Client: The target is protein-N(pi)-phosphohistidine--D-fructose phosphotransferase from Endozoicomonas.

Target sequence: MNIIAVTACSTGIAETYMAAEVLERCARTRGHSIKVETQGALGIMDKLSSQDIASADIAILTNDIAINGDDRFKGIKTFHVSISDILESPQDIMSEINSEP

Starting antibody Fv, numbered sequentially along each chain: VH: QITLKESGPTLVKPTQTLTLTCTFSGFPLSPSKTTVSWIRQPPGKALEWLASISLKDKKYNNPSLKSRLTVTKDTSKNQVVLTMTNMDPVDTATYYCARTSRLISPDSQAMVWGQGTLVTVSS VL: DIQMTQSPSSLSTSVGDRVTITCRASQGVYLDLAWYQQKPGKAPKLLIYGGYYLQSGVASRFSGSGSGTDFTFTISSLQPEDVATYFCQQWLNKPWTFGQGTKLEIK

In silico complex, binder last:
């Protein structure tokens, strides 16, 4: 499936970036395509394009802090998760988003 | 649309075991997609979470009641069952089942409640 | 356990007024907070999830804000059908815990 994600964290860019890498690795190991936008203290990086969003099957959105531009995802399926859940249990997240409408 | 309905006895004597069934329609009970929870509300009091069953039949019980609670599911019947032992008059409450998901579709609800069933425990 | 404390416990105000209810968690819950409306004899109805996301089918006069420990629920212009009890719930840790509720009435 085509996955997009946004990671945002109040504790700074390190955990935001680590969560992005964990999601990328776990999704690709399961044969998914993924693109992750990070929203940290240094601003938005790897910003999702309108094409990325239009072709996505699901958006994984962190809930540690409010994400910038959440309106972009109103028309697609969303999965809400904390940074710590991503870092501690990424395989459970991949299982929960996999398949079924 | 997703709907839930609680069923079971409305009157139980102290020390008896209560068994409540939550029946769903509008979605299958897939192991990985839905958490079903039991929540109660004593008359005039706050809601209290009792138990949940979720991903791959992982079960959670409220620690204050955990020895009294059993939650199971039957995917073939789209049912989740709560068993609560050693009922006492303080357990008199409206019992709800509810479905939650971290996976939210544009047309769906993040949480859907059943209508609730009042269970009175009296001697 | 994470304790949820609401303020005020009751509120009486006029149609068209702005209503504000607060919820405080005993420890941070990020945005894992929901707001519910409950009318007498009815099941709770989810209004706000994820701290600020409006549930599908809920009127836009309802909103939520805050994060961590301090959360606010707002009705921008009170309507007669909004008479109910409102409460918050944290979804972060089990046991999931609920605020004691705020009873909203019209003068």
């Amino acid at each position: 499936m085509n996955i997009i994600a946004v990671t945002a964290c109040s504790t700074g860019i390190a955990e935001t970036y680590m969560a992005a890498e964990v999601l990328e690795r776990c999704a690709r190991t399961r044969g998914h395509s993924i693109k992750v936008e990070t929203q940290g203290a240094l601003g938005i990086m790897d910003k999702l394009s309108s094409q990325d969003i239009a072709s996505a099957d699901i958006a994984i959105l962190t809930n540690d802090i409010a994400i910038n531009g959440d309106d972009r995802f109103k028309g697609i399926k969303t999965f809400h998760v904390s940074i710590s859940d991503i870092l501690e249990s990424p395989q459970d997240i991949m299982s929960e988003i996999n398949s079924e409408p | 649309q997703i709907t839930l309905k609680e069923s079971g006895p409305t009157l139980v004597k102290p020390t008896q075991t209560l068994t409540l069934t939550c029946t769903f329609s509008g979605f299958p009970l897939s192991p990985s997609k839905t958490t079903v929870s039991w929540i109660r509300q004593p008359p005039g009091k706050a809601l209290e979470w009792l138990a949940s069953i979720s991903l791959k039949d992982k079960k959670y019980n409220n620690p204050s009641l955990k020895s009294r609670l059993t939650v199971t599911k039957d995917t073939s019947k789209n049912q989740v069952v709560l068993t609560m032992t050693n009922m006492d008059p303080v357990d008199t409450a409206t019992y709800y089942c509810a479905r939650t998901s971290r996976l939210i579709s544009p047309d769906s609800q993040a949480m859907v409640w059943g209508q609730g069933t009042l269970v009175t425990v009296s001697s | 356990d994470i304790q949820m404390t609401q303020s005020p416990s009751s509120l009486s105000t006029s149609v068209g007024d702005r209503v504000t209810i607060t919820c405080r968690a005993s420890q941070g819950v990020y945005l894992d907070l929901a707001w519910y409306q409950q009318k007498p004899g009815k099941a709770p109805k989810l209004l706000i999830y994820g701290g600020y996301y409006l549930q599908s089918g809920v009127a836009s006069r309802f909103s939520g804000s805050g994060s961590g420990t301090d959360f606010t629920f707002t009705i921008s212009s009170l309507q007669p059908e909004d008479v109910a009890t409102y409460f918050c719930q944290q979804w972060l840790n089990k046991p999931w815990t609920f605020g004691q509720g705020t009873k909203l009435e019209i003068k």

Consultant: Every structure and binding outcome I describe is a computational prediction, not a measurement.

Client: Is the variant with VH Lys33→Thr and Arg102→Tyr worse at binding than the start?

Consultant: Yes, it is predicted to be worse. VH Lys33 hydrogen-bonds to the backbone of target Ser99. VH Arg102 lies against target Phe79, pairs backbones with His80 and forms salt bridges with Asp85 and Glu96. The variant has no reliable pose, but losing positive charge near those acids plausibly hurts.

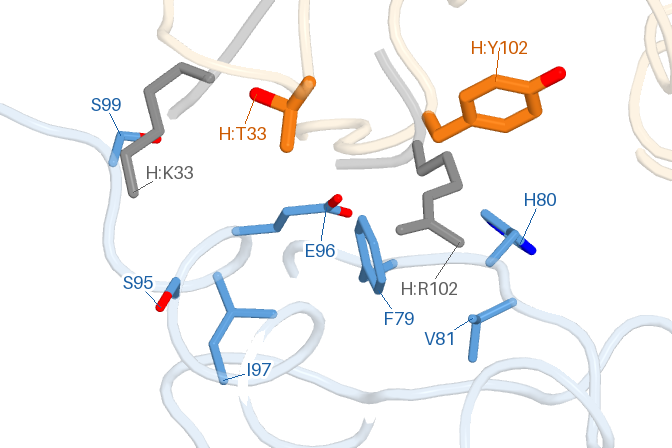
VH Lys33→Thr and Arg102→Tyr, old side chains gray and new orange, with target Phe79, His80, Glu96 and Ser99 in blue. Only one of the repeated predictions is pictured each time, with dashes for its possible hydrogen bonds; only those that persist from model to model count as bonds in the text.

Client: Verdict on VH Ser30→Lys with Arg102→Phe?

Consultant: Predicted to be detrimental, with no trustworthy placement. VH Ser30 has no stable contact to lose, so I suspect position 102, where phenylalanine cannot form arginine's salt bridges.

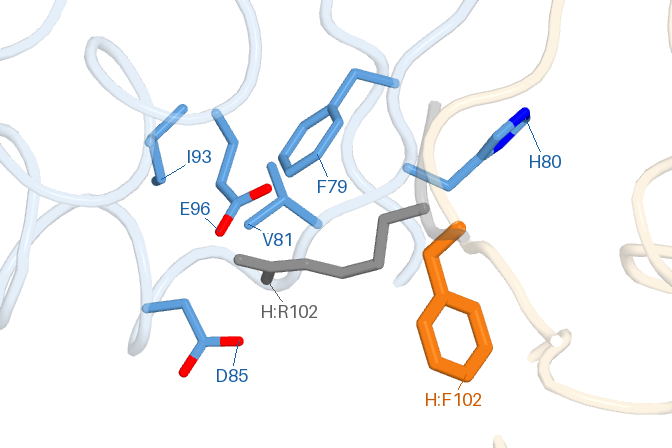
VH Arg102→Phe with target Phe79, His80, Asp85 and Glu96.

Client: Were the binder to carry VH Arg102→Phe and VL Asp32→Tyr, how would it fare?

Consultant: Likely worse than the start. Besides removing the arginine, this step replaces an aspartate that hydrogen-bonds to target Asn63. Where the new rings sit is uncertain.

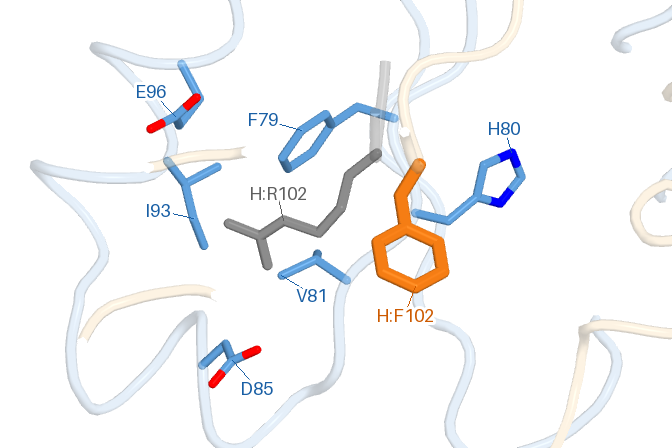
VH Arg102→Phe near target Phe79, Asp85 and Glu96.

Client: Does VH Leu103→Pro make binding worse?

Consultant: Yes, according to the prediction. The leucine nestles against target Ile58, Lys77 and Phe79, while the variant cannot be placed confidently. Proline offers less hydrophobic reach and may distort CDR-H3, whose neighboring residues bond to the target's backbone.

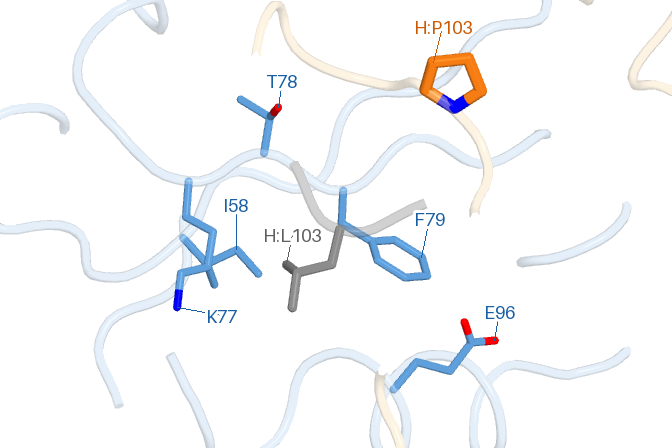
VH Leu103→Pro overlaid on the earlier pose, with target Ile58, Lys77 and Phe79.

Client: Verdict on VL Tyr52→Phe with Tyr53→Thr?

Consultant: Detrimental in the model, so the start remains the running best. VL Tyr52 rests on target Ala66 and Asp70, and VL Tyr53 on target His80. No dependable pose emerges; losing the first residue's hydroxyl or the second's ring could be responsible.

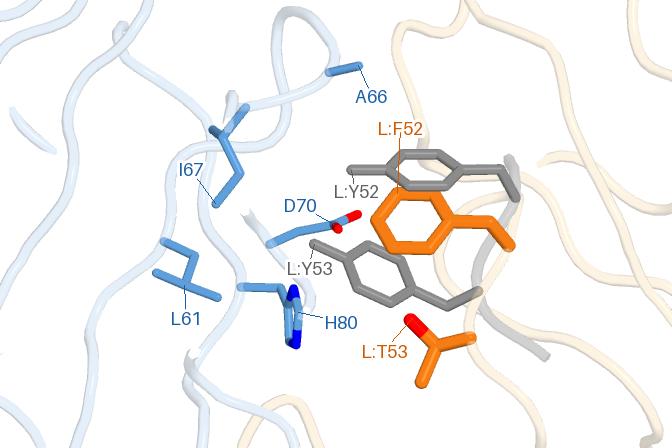
VL Tyr52→Phe and Tyr53→Thr with target Ala66, Asp70 and His80.

Client: How would the binder fare with VH Pro31→Lys?

Consultant: Likely far better, and it becomes the running best. The proline has no steady contact, and the lysine only grazes target Ser99. Elsewhere, VL Tyr52 gains a hydrogen bond to the backbone of target Ile67, and VL Tyr53 gains packing against target Asp70. Perhaps freeing CDR-H1 from proline lets the whole Fv settle better.

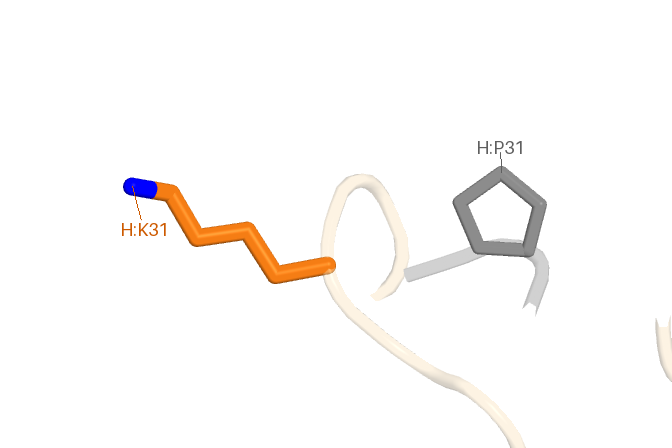
VH Pro31→Lys, with the old binder overlaid on the new pose.

Client: Is VH Arg102→Ile with Leu103→Ile worse than the running best?

Consultant: Yes, it is predicted to be far worse, with no clear pose. Isoleucine at VH 102 cannot pair with target Asp85 and Glu96, while the second edit reshapes the side chain against target Ile58, Lys77 and Phe79. This step alone cannot separate their effects.

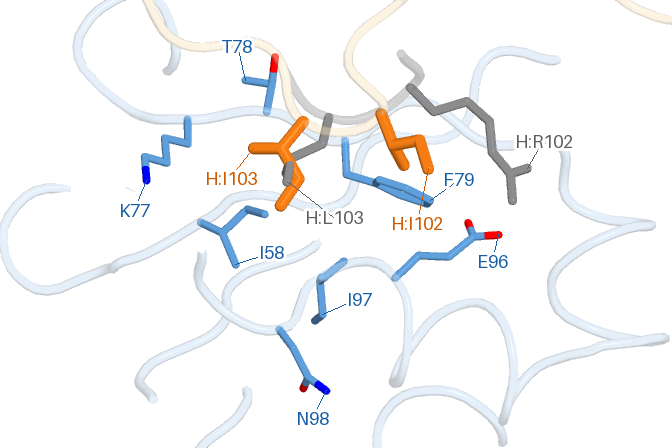
VH Arg102→Ile and Leu103→Ile with target Ile58, Phe79 and Glu96.

Client: Verdict on VH Arg102→Ile with Ile104→Phe?

Consultant: Computed to be strongly detrimental. VH Ile104 pairs backbones with target Thr78 and leans on His80. A bulky ring might disturb that pairing on top of the lost salt bridges, though the new contacts are unresolved.

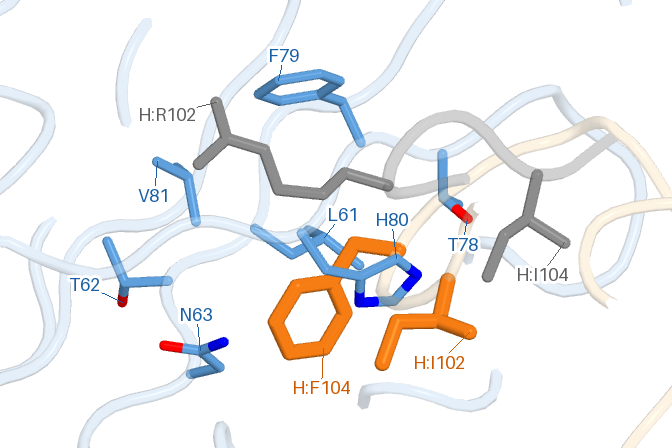
VH Arg102→Ile and Ile104→Phe overlaid on the earlier pose, with target Thr78, Phe79 and His80.

Client: Were it to carry VL Leu31→Val and Tyr53→Ala, how would it compare?

Consultant: Likely worse than the running best. The leucine covers target Ile65 and Ala66, whereas the shorter valine meets Asn63 instead. Alanine loses the tyrosine's contacts with target Asp70 and His80, and VH Leu55 leaves target Glu96. The smaller side chains appear to leave this surface underfilled.

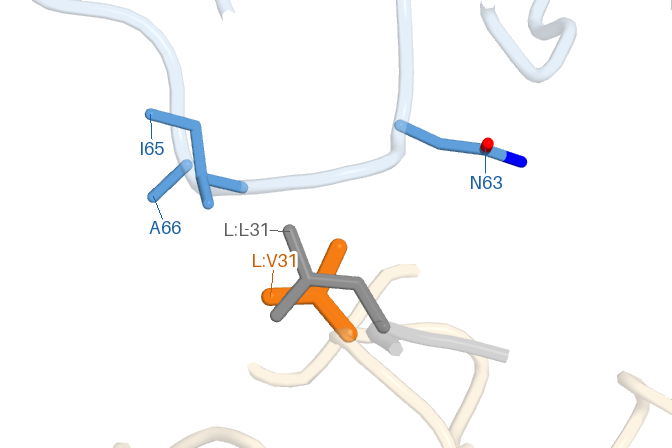
VL Leu31→Val with target Asn63, Ile65 and Ala66.

Client: Is VH Arg102→Trp with Ile104→Val worse?

Consultant: Yes, predicted binding is far worse, and no convincing pose forms. Tryptophan brings bulk without a charge for the target's acids, and valine offers less surface to target His80. Either could contribute.

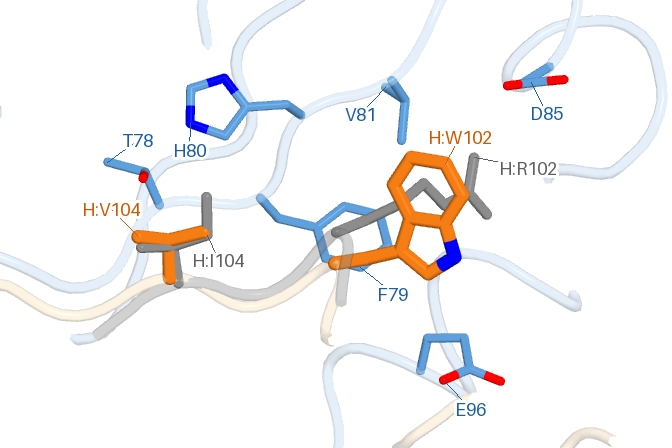
VH Arg102→Trp and Ile104→Val with target Thr78, His80, Asp85 and Glu96.

Client: Verdict on VH Ser54→Asn with VL Trp91→Tyr?

Consultant: Predicted to be beneficial, so both join VH Lys31 in the running best. Neither position steadily touches the target before or after. The contacts do not explain the gain, and neither edit can take individual credit.

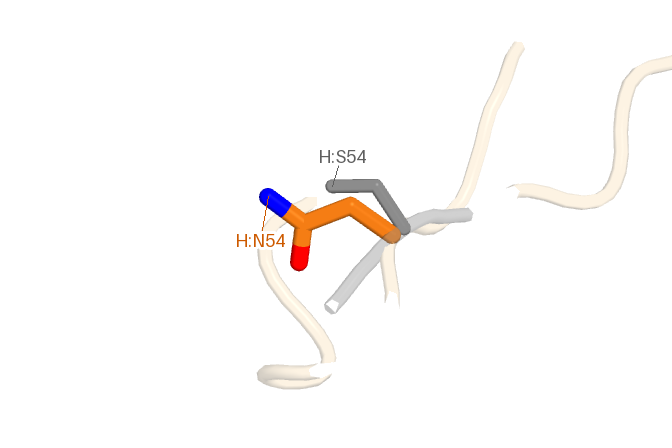
A close-up of VH Ser54→Asn.

Client: How would it fare with VH Pro106→Trp and VL Tyr30→Asn?

Consultant: Likely far worse. The proline fits against target loop residues Gly75 and Ile76, while tryptophan keeps only Gly75. Asparagine still meets target Asp64, as the tyrosine does. Lost CDR-H3 rigidity or reduced aromatic surface on VL could explain the drop.

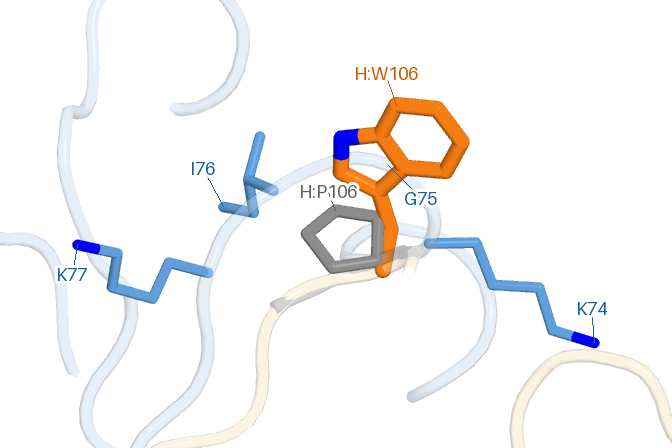
VH Pro106→Trp with target Gly75 and Ile76.

Client: Is the VL Asp32→Gln variant worse?

Consultant: No, it is predicted to be about equivalent, and the running best stays. The hydrogen bond to target Asn63 gives way to faint contact with Asn63 and Ser82, while VH Leu103 picks up target Pro101. That bond seems dispensable.

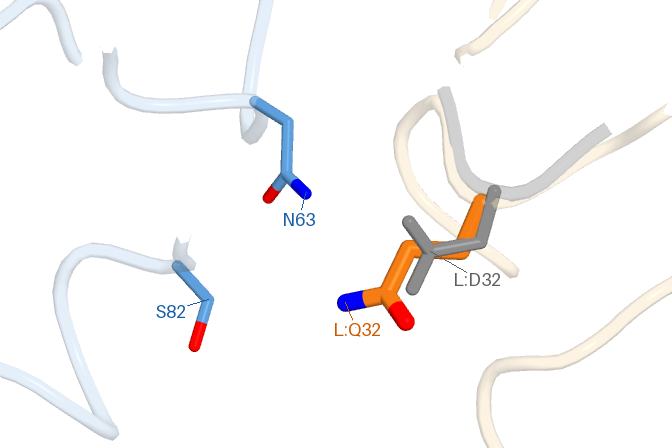
VL Asp32→Gln with target Asn63 and Ser82.

Client: Verdict on VH Ile104→Leu with VL Tyr49→Gln?

Consultant: Strongly detrimental in the prediction. VH Ile104 and the framework residue VL Tyr49 both press against target His80. The variant's placement is uncertain, but changing both may loosen that packing and the nearby backbone bond to target Thr78.

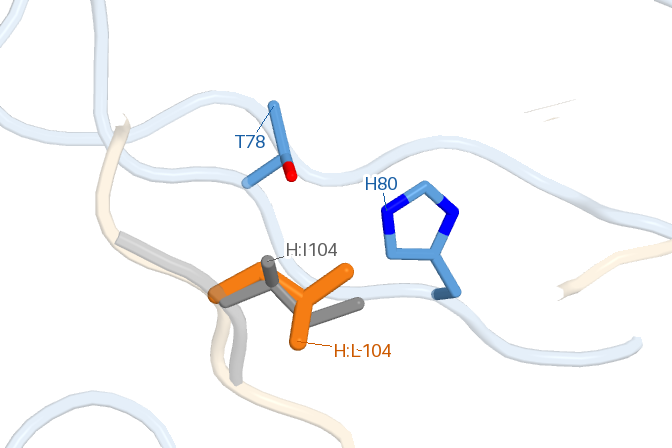
VH Ile104→Leu with target Thr78 and His80.

Client: Were it to carry VH Leu103→Ile alone, how would it fare?

Consultant: Likely on par with the running best, and the edit is not kept. Isoleucine retains target Ile58 and Phe79 but loses Lys77, and VH Phe27 loses target Glu100 and Pro101. This tolerance points to VH Arg102→Ile as the main cost when the two edits are paired.

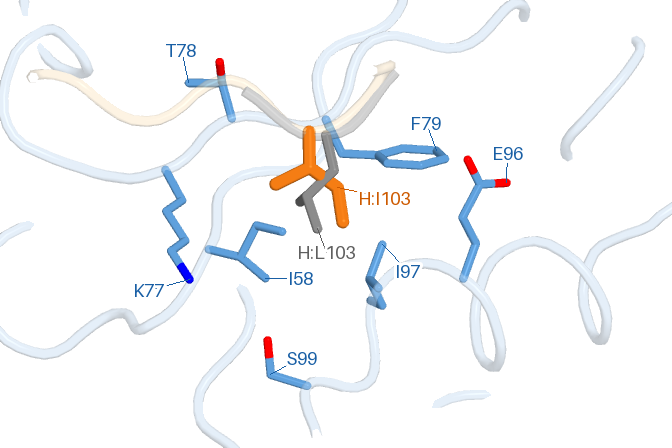
VH Leu103→Ile with target Ile58, Lys77 and Phe79.

Client: Is VL Asp32→Gln with Lys94→Tyr worse?

Consultant: No, it is predicted to be better, and both enter the running best. VL Gln32 only brushes target Asn63, VL position 94 has no steady contact either way, and VH Phe27 loses target Pro101. Since the glutamine alone is neutral, VL Tyr94 seems to help, by itself or in combination, though the contacts do not show how.

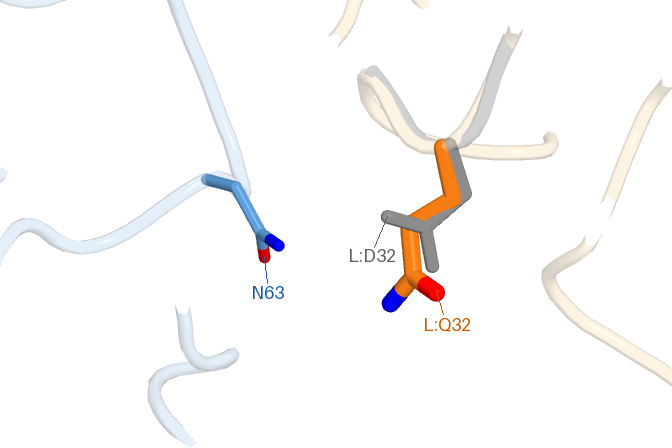
VL Asp32→Gln with target Asn63.

Client: Verdict on VH Lys33→Arg with Arg102→Tyr?

Consultant: Expected to be strongly detrimental, with no reliable pose. In the running best, VH Lys33 lies against target Glu96 and Ser99. Keeping a positive charge there apparently cannot make up for losing the salt bridges of VH Arg102, although the bulkier arginine might carry its own cost.

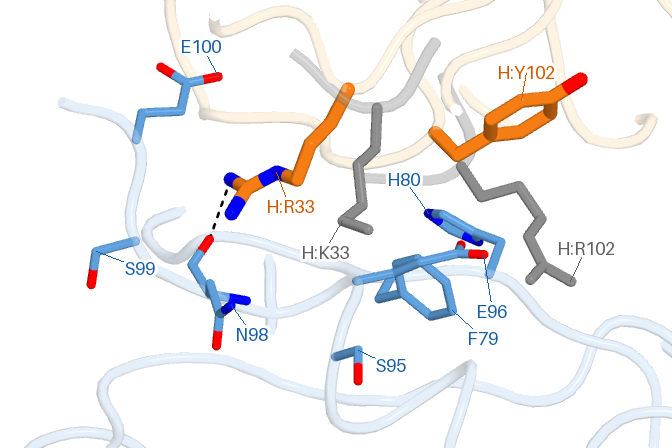
VH Lys33→Arg and Arg102→Tyr with target Phe79, His80, Glu96 and Ser99.

Client: Which design ranks highest overall?

Consultant: The one with VH Pro31→Lys and Ser54→Asn, plus VL Asp32→Gln, Trp91→Tyr and Lys94→Tyr. It is predicted to bind far better than the start, with a confidently modelled interface.

Its sequence: VH: QITLKESGPTLVKPTQTLTLTCTFSGFPLSKSKTTVSWIRQPPGKALEWLASINLKDKKYNNPSLKSRLTVTKDTSKNQVVLTMTNMDPVDTATYYCARTSRLISPDSQAMVWGQGTLVTVSS VL: DIQMTQSPSSLSTSVGDRVTITCRASQGVYLQLAWYQQKPGKAPKLLIYGGYYLQSGVASRFSGSGSGTDFTFTISSLQPEDVATYFCQQYLNYPWTFGQGTKLEIK

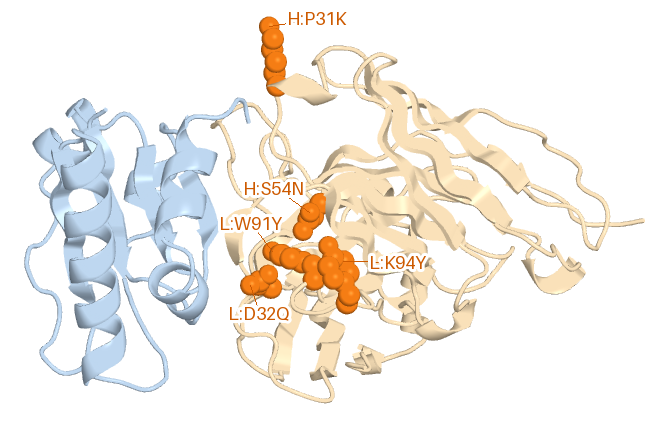
The final complex, target pale blue and binder pale orange, with side chains that differ from the start as orange spheres.

Client: What does this target want from a binder?

Consultant: The predictions favor a CDR-H3 that pairs its backbone with the target strand at Thr78 and His80. They favor arginine at VH 102 to reach target Asp85 and Glu96; every replacement fares worse, though always alongside another edit. VH 103 suits leucine or isoleucine against target Ile58 and Phe79, and the best designs keep VH Ile104 and Pro106.

Around that core, the favored design places VL Leu31 on target Ile65 and Ala66, and VL Tyr52 and Tyr53 across target Ala66, Asp70 and His80. VH Lys33 meets target Glu96, and VH Lys56 forms a salt bridge with target Asp92.

The predicted gains come from edits whose new side chains have little or no target contact. The predictions argue against uncharged residues at VH 102, proline at VH 103 and, on evidence from paired edits, shrinking the VL packing residues or crowding CDR-H3 with large rings.